Client: The target is the flagellar assembly factor FliW: MIIHTKFEETIEVDEKDIIHFEQGLPGFEDEKNFVLIPMEGTPFSTLQSVSTRELAFFTTNPFLFFKEYDFEIIKSVQEYLRIKDVSDVMIQVILTIHEPLEKSTANLQAPLVINYKENLAKQVVLLDTTYGTRHELNESNLMGQEG

The starting nanobody, numbered sequentially along its chain, is: EVQLVESGGGLVQAGGSLRLFCAASGFTVSNANLAWLRQAPGKRREWVADIIIFDLINYADSVKDRFTISRDNAKNTVSLQMNSLKPEDTAIYFCARRDSVNLHGRDHEPEVYDYWGQGTQVTVSS

Modelled complex:
Amino acid sequence: MIIHTKFEETIEVDEKDIIHFEQGLPGFEDEKNFVLIPMEGTPFSTLQSVSTRELAFFTTNPFLFFKEYDFEIIKSVQEYLRIKDVSDVMIQVILTIHEPLEKSTANLQAPLVINYKENLAKQVVLLDTTYGTRHELNESNLMGQEG
Amino acid sequence: EVQLVESGGGLVQAGGSLRLFCAASGFTVSNANLAWLRQAPGKRREWVADIIIFDLINYADSVKDRFTISRDNAKNTVSLQMNSLKPEDTAIYFCARRDSVNLHGRDHEPEVYDYWGQGTQVTVSS
């Protein structure tokens, strides 16, 4: 399948690599289908809408930057995403990129929980956490530096 | 202090070419989020092209395949090569920088840019 990216690229993707956000994303509830495109040579990706070329998100694996990042995926979300085992799960977080790059921020309060075997995903808002929406990538300490 | 200074504007015949330069100081262009915008007489300022982190590039439909944005890290400049110029390209061209980028909003509106150059006039005669 051929898709067009926000950055004037045409990429070929297998339909099995399309990630389904059945409820969309907050603010983009009608956008159901995305592809996660790695940026070669970096720990970053774009989450590209299949249907809307102009819509994408910068993302990363938060565990590369926040070694103590941790949260529970509640049972209803596990069932919704058909998660059977921790090995089914990939976590991504949405970024706002700043200059310099280490000042970029990650939304740790609302991770993207992806079952990569079923290609189902949901943005999950963590309710009883101290994680915020603007954690800097250069932080070694998550306490007291929420943005 | 962040500063952007445009140069290379002028008068050119339709079908001609110009190359604009934006000299940056107070930061390095290599990973910066930089754009060209333009304002024609009596019109709103509109986005033309950007080059953002990881050399991701996008163009407005009206200039696609005619304009090329690039950066020269050694000279700390961004340039806009404008080919096959049309009278509709007549405008003041601005170099702009934004401190932050997310890809999912009104990411080409003038309000998202934090720093601006003074502008350089491009006039394309018919």
């Amino acid at each position: 399948m051929i898709i067009h990216t926000k950055f004037e690229e045409t990429i070929e993707v297998d339909e099995k690599d399309i990630i389904h956000f059945e409820q969309g994303l907050p603010g983009f509830e009608d956008e159901k289908n995305f592809v996660l495109i790695p940026m070669e040579g970096t720990p970053f990706s774009t989450l590209q809408s299949v249907s809307t070329r102009e819509l994408a998100f910068f993302t990363t694996n938060p565990f590369l930057f926040f070694k103590e990042y941790d949260f529970e995926i509640i049972k209803s979300v596990q069932e919704y995403l058909r998660i059977k085992d921790v090995s089914d799960v990939m976590i991504q977080v949405i970024l706002t990129i700043h200059e310099p790059l280490e000042k970029s921020t990650a939304n740790l309060q609302a991770p993207l929980v992806i079952n990569y075997k079923e290609n189902l995903a949901k943005q999950v808002v963590l309710l009883d956490t101290t994680y915020g929406t603007r954690h800097e990538l250069n932080e070694s300490n998550l306490m007291g530096q929420e943005g | 202090e962040v500063q952007l200074v445009e140069s290379g504007g002028g008068l050119v015949q339709a079908g001609g070419s110009l190359r604009l330069f934006c000299a940056a100081s107070g930061f390095t262009v290599s990973n910066a989020n930089l754009a060209w915008l333009r304002q024609a007489p009596g019109k709103r300022r509109e986005w033309v092209a950007d080059i953002i982190i990881f050399d991701l590039i996008n163009y407005a439909d009206s200039v696609k395949d005619r304009f090329t944005i690039s950066r020269d890290n050694a000279k700390n400049t961004v340039s806009l090569q404008m080919n096959s110029l049309k009278p509709e390209d007549t405008a003041i061209y601005f170099c702009a920088r934004r401190d932050s980028v997310n890809l999912h909003g009104r990411d080409h509106e003038p309000e998202v840019y934090d720093y601006w150059g003074q502008g350089t006039q491009v006039t394309v005669s018919s």

Consultant: All structures and binding effects here are a prediction model's presumably reasonable guesses, not measurements.

Client: What does Y to H at position 59 of the binder do?

Consultant: The calculation favors it. In CDR2, Y59 only grazes target E8, whereas the smaller histidine rests against it and hydrogen-bonds through both backbone and side chain. That apparently outweighs losing the salt bridge from binder K64 to E8. This mutant becomes the parent, the design that further mutations build on.

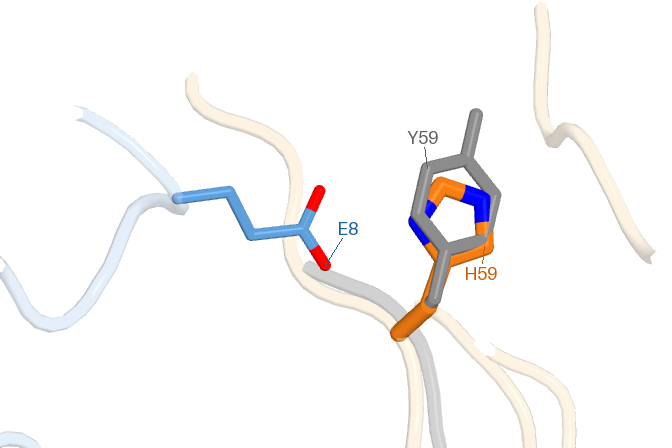
Y to H at position 59 beside target E8, with the old side chain gray, the new one orange and the target blue. In every panel, a dashed line is a polar contact in that particular model; the text counts only contacts that most of the models share.

Client: And A to H at position 32 with L to V at position 103?

Consultant: This mutant is predicted to bind much more weakly. In the parent, CDR1's A32 skims target E99, while CDR3's L103 nestles among target K6, F7, A56, F57 and F58. Valine may underfill that largely hydrophobic site, but there is no reliable pose, and either mutation could be responsible.

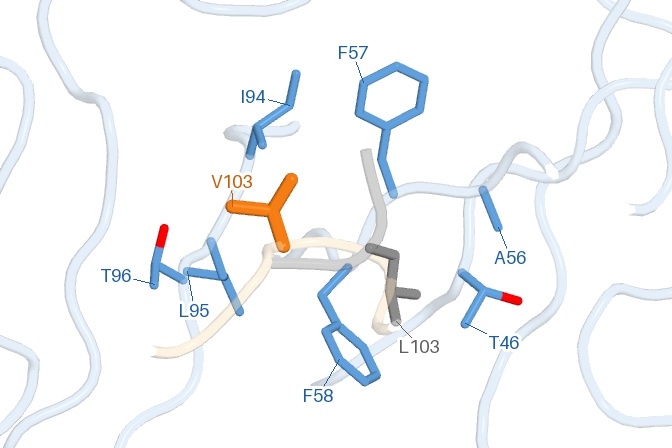
L to V at position 103, overlaid on the parent's pose near target A56, F57 and F58.

Client: What about L to I at position 56 with S to M at position 100?

Consultant: The pair is disfavored by the calculation. The parent's L56 lies against target F7 and F58, and its S100 against target H98. Branching nearer the backbone might fit those rings poorly, though without a dependable pose the cause stays open.

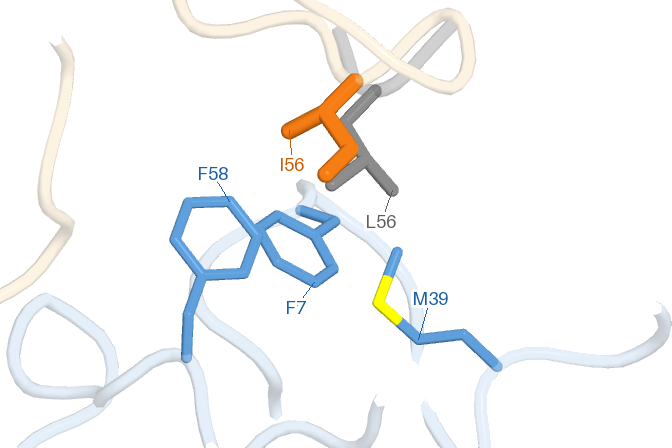
L to I at position 56, with target F7, M39 and F58.

Client: D to A at position 99?

Consultant: Predicted binding is essentially unchanged, so the parent stays. Alanine removes a negative charge close to target E99, to no evident benefit. Both residues bond to E99 backbone to backbone, which may explain the tolerance.

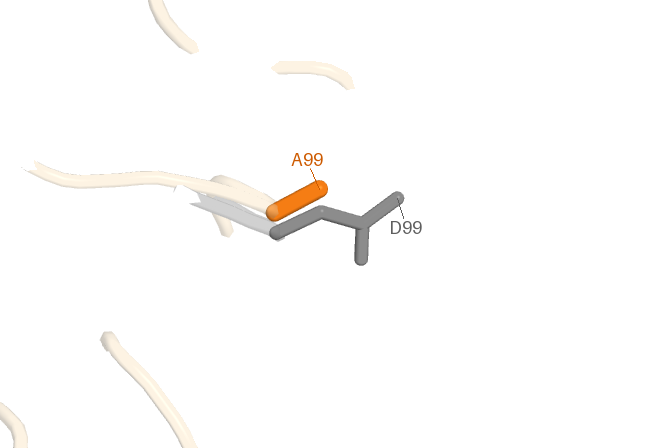
D to A at position 99 of the binder.

Client: How does V to W at position 101 fare?

Consultant: Weaker binding is predicted. Binder V101 touches target F58 and pairs its backbone with target I97. Tryptophan may be too bulky to preserve that pairing, but the mutant's placement is uncertain.

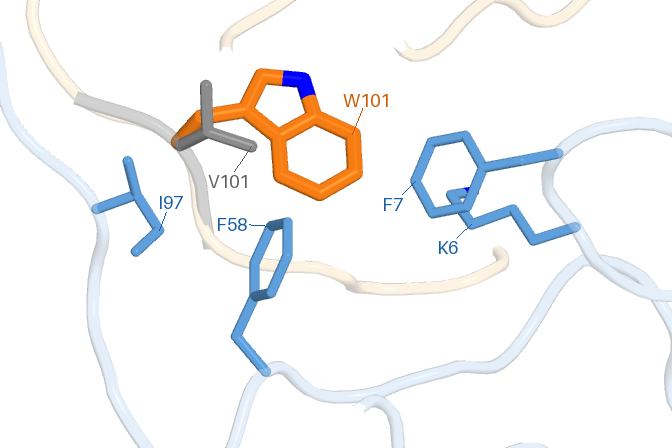
V to W at position 101, near target F7, F58 and I97.

Client: And V to I at position 101 with L to F at position 103?

Consultant: The calculation strongly disfavors this mutant and yields no trustworthy pose. Both side chains grow where the parent already meets target F58, so crowding is plausible, though their effects cannot be separated.

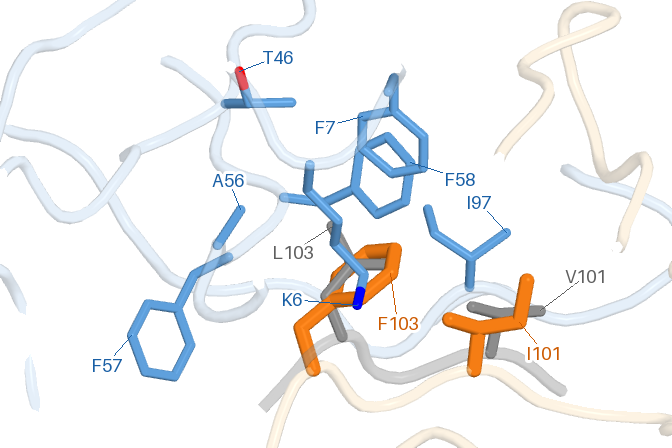
V to I at position 101 and L to F at position 103, among target F7, F57, F58 and I97.

Client: N to S at position 58?

Consultant: This one is predicted to bind more tightly and becomes the parent. Binder N58 hydrogen-bonds to the backbone of target K6, while the shorter serine merely brushes target K6 and E8. The contacts do not explain the gain.

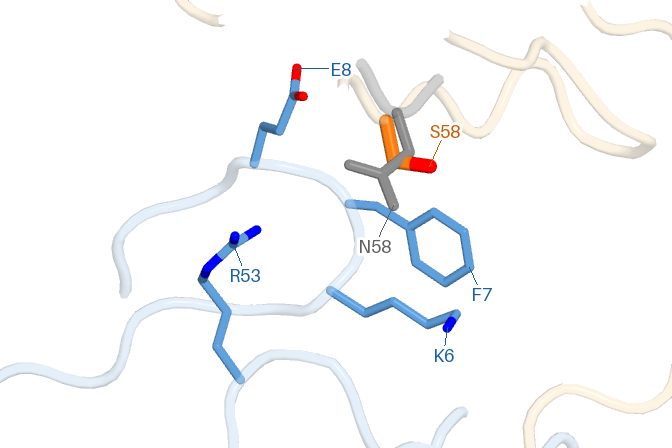
N to S at position 58, beside target K6, F7 and E8.

Client: What of A to N at position 32 with L to V at position 56?

Consultant: Much weaker binding is predicted. Valine shortens the side chain that reaches target F7 and F58, and asparagine adds polar bulk near target E99. Either could hurt, and no reliable structure settles which.

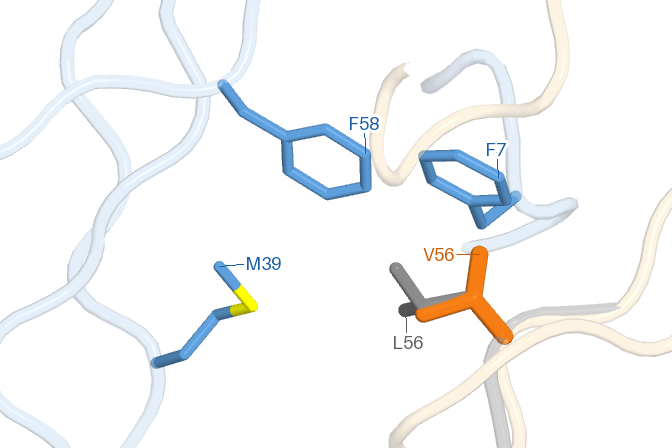
L to V at position 56, overlaid on the parent's pose near target F7, M39 and F58.

Client: I to K at position 57, plus H to Y at position 59?

Consultant: The calculation disfavors them. Either residue at binder position 57 hardly meets the target. Tyrosine keeps the backbone bond to target E8 but lacks histidine's side-chain bond, a plausible cost even though binder K64 regains its salt bridge. Target F58 also trades contact with binder V101 for binder I52.

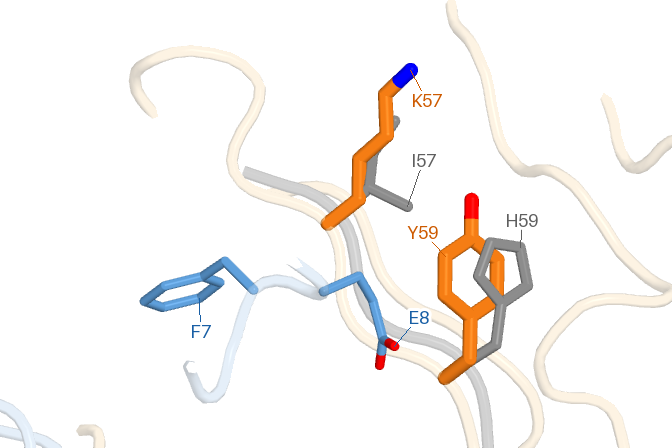
I to K at position 57 and H to Y at position 59, with target F7 and E8.

Client: L to F at position 56?

Consultant: It is predicted to bind more weakly. The ring keeps leucine's contacts with target F7 and F58 and adds target M39, but binder V101 loses touch with F58. The extra bulk may disturb neighboring packing.

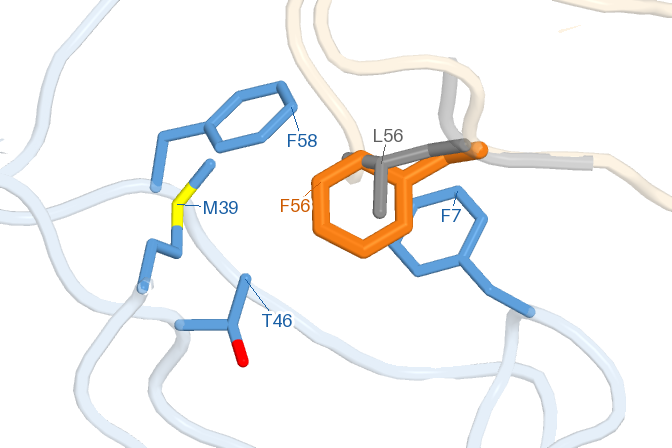
L to F at position 56, among target F7, M39 and F58.

Client: And L to Y at position 56?

Consultant: That is also disfavored by the calculation. Tyrosine likewise adds target M39, and binder L103 gains a backbone hydrogen bond to target K6. Despite those additions, leucine's shape seems to suit this hydrophobic patch better than a rigid ring.

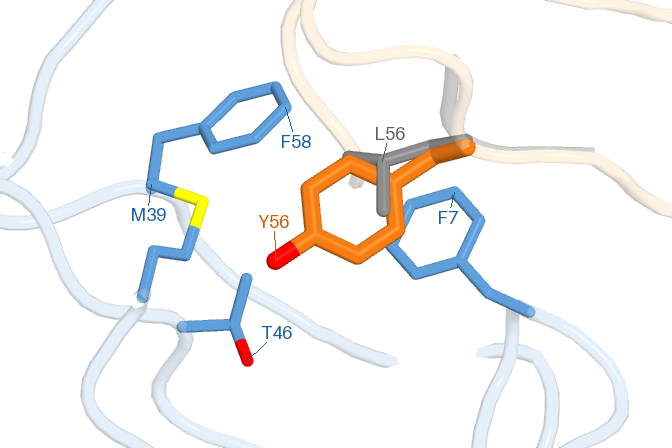
L to Y at position 56, among target F7, M39 and F58.

Client: What about S to E at position 100 with H to Y at position 104?

Consultant: Tighter binding is predicted, making this the parent. Binder E100 keeps the contact with target H98, adds target T96 and forms a salt bridge with target R134. Binder Y104 retains target F28 and F57 and reaches I94 too, while binder I52 picks up target F58. Charge pairing and broader packing could both contribute.

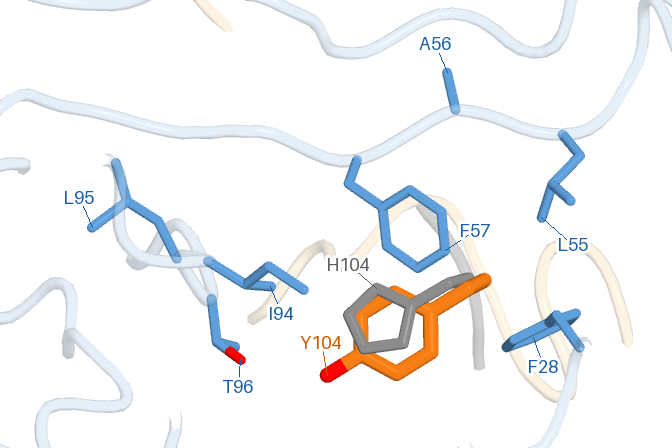
H to Y at position 104, near target F28, F57 and I94.

Client: I to M at position 53 with V to A at position 101?

Consultant: The calculation disfavors the combination. Methionine keeps isoleucine's contacts with target I97 and L101 and adds E99, and alanine preserves the backbone bond to I97. Methionine's flexibility or alanine's smaller surface might cost something, but the contacts show no clear cause.

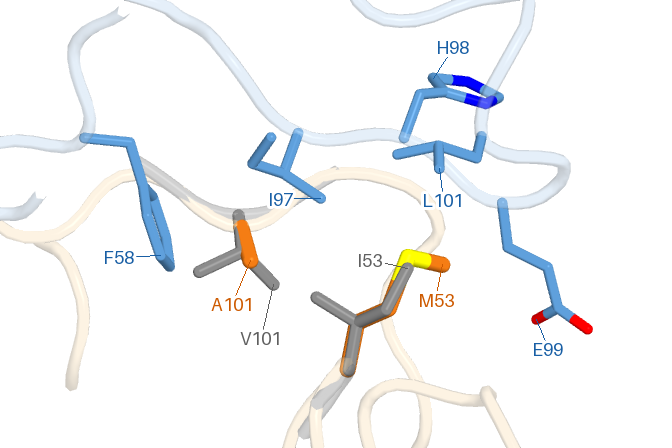
I to M at position 53 and V to A at position 101, near target I97, E99 and L101.

Client: H to Y at position 59 with N to E at position 102?

Consultant: This mutant is predicted to bind more weakly. Binder N102 scarcely reaches target L95 and T96, whereas glutamate hydrogen-bonds to T96 and pairs with target R134. Tyrosine again gives up the side-chain bond to target E8, which may outweigh those gains and the restored salt bridge from binder K64.

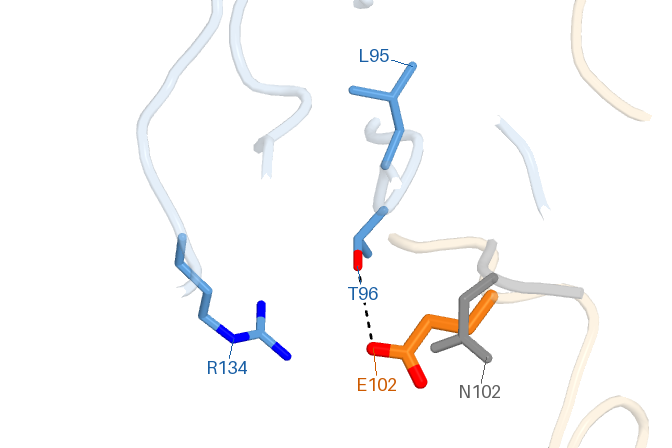
N to E at position 102, with target L95, T96 and R134.

Client: Y to G at position 104?

Consultant: The calculation is about indifferent, and the parent stays. Glycine gives up the ring's packing against target F28, F57 and I94, suggesting that this packing adds little overall.

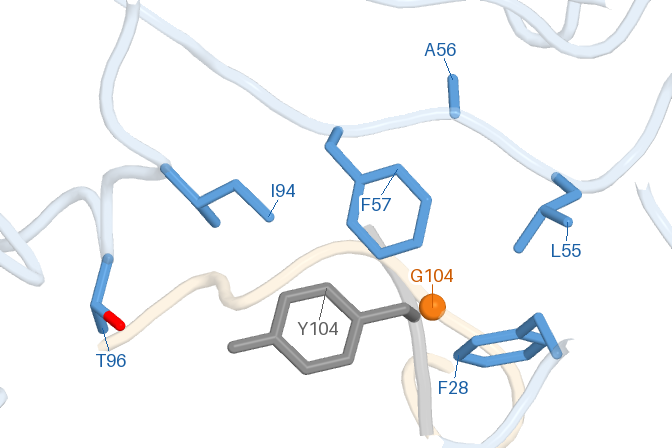
Y to G at position 104, near target F28, F57 and I94.

Client: F to L at position 54?

Consultant: Predicted binding weakens. In CDR2, F54 spans target M39, T42, F44 and L101, while leucine reaches only M39 and T42. This patch appears to need the broader aromatic surface.

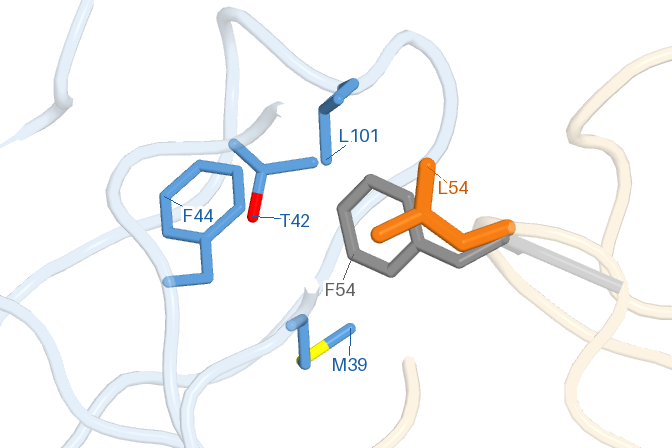
F to L at position 54, among target M39, T42, F44 and L101.

Client: And N to E at position 102 with Y to G at position 104?

Consultant: The pair is favored by the calculation and is carried forward. Binder E102 settles against target T96, without a salt bridge here, glycine again sheds the ring's packing, and binder S58 gains a hydrogen bond to the backbone of target K6. Since glycine alone changes little, glutamate probably supplies the gain, at least in this combination.

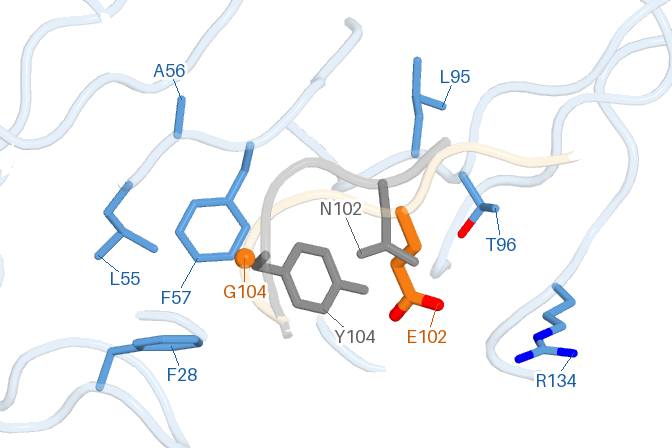
N to E at position 102 and Y to G at position 104, near target F28, F57, T96 and R134.

Client: Which design comes out best overall?

Consultant: That last mutant, which is predicted to bind much more tightly than the start. It carries S58, H59, E100, E102 and G104: EVQLVESGGGLVQAGGSLRLFCAASGFTVSNANLAWLRQAPGKRREWVADIIIFDLISHADSVKDRFTISRDNAKNTVSLQMNSLKPEDTAIYFCARRDEVELGGRDHEPEVYDYWGQGTQVTVSS

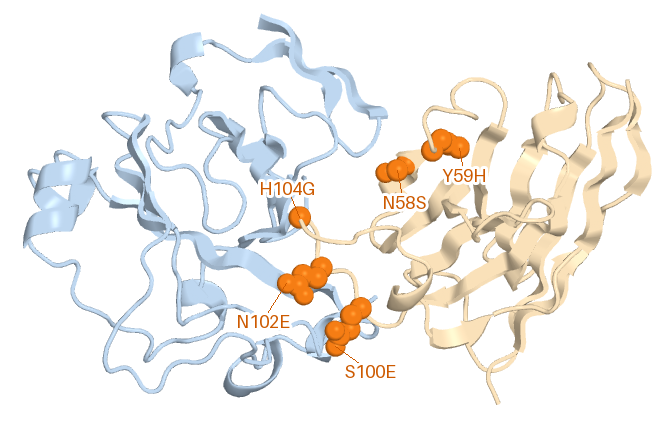
The final complex, with the target pale blue, the binder pale orange and side chains that differ from the start as orange spheres.

Client: So what does FliW want from a binder?

Consultant: The predictions favor a closely fitted hydrophobic core: binder I52, L56 and L103 around target F7 and F58, binder I53 on target I97, and an aromatic F54 across target M39, T42, F44 and L101. Binder D99 and V101 pair their backbones with target E99 and I97.

Around that core, they favor histidine at binder position 59 bonding to target E8, a small serine at 58, and glutamates at 100 and 102 near target T96, though neither glutamate is tested alone. Binder D107 pairs with target K6, and the side chains at binder positions 99 and 104 seem dispensable.

They argue against aromatic rings at binder position 56, tryptophan at 101, leucine at 54 and tyrosine at 59. Resizing L103 also looks risky, although that evidence comes only from paired mutations.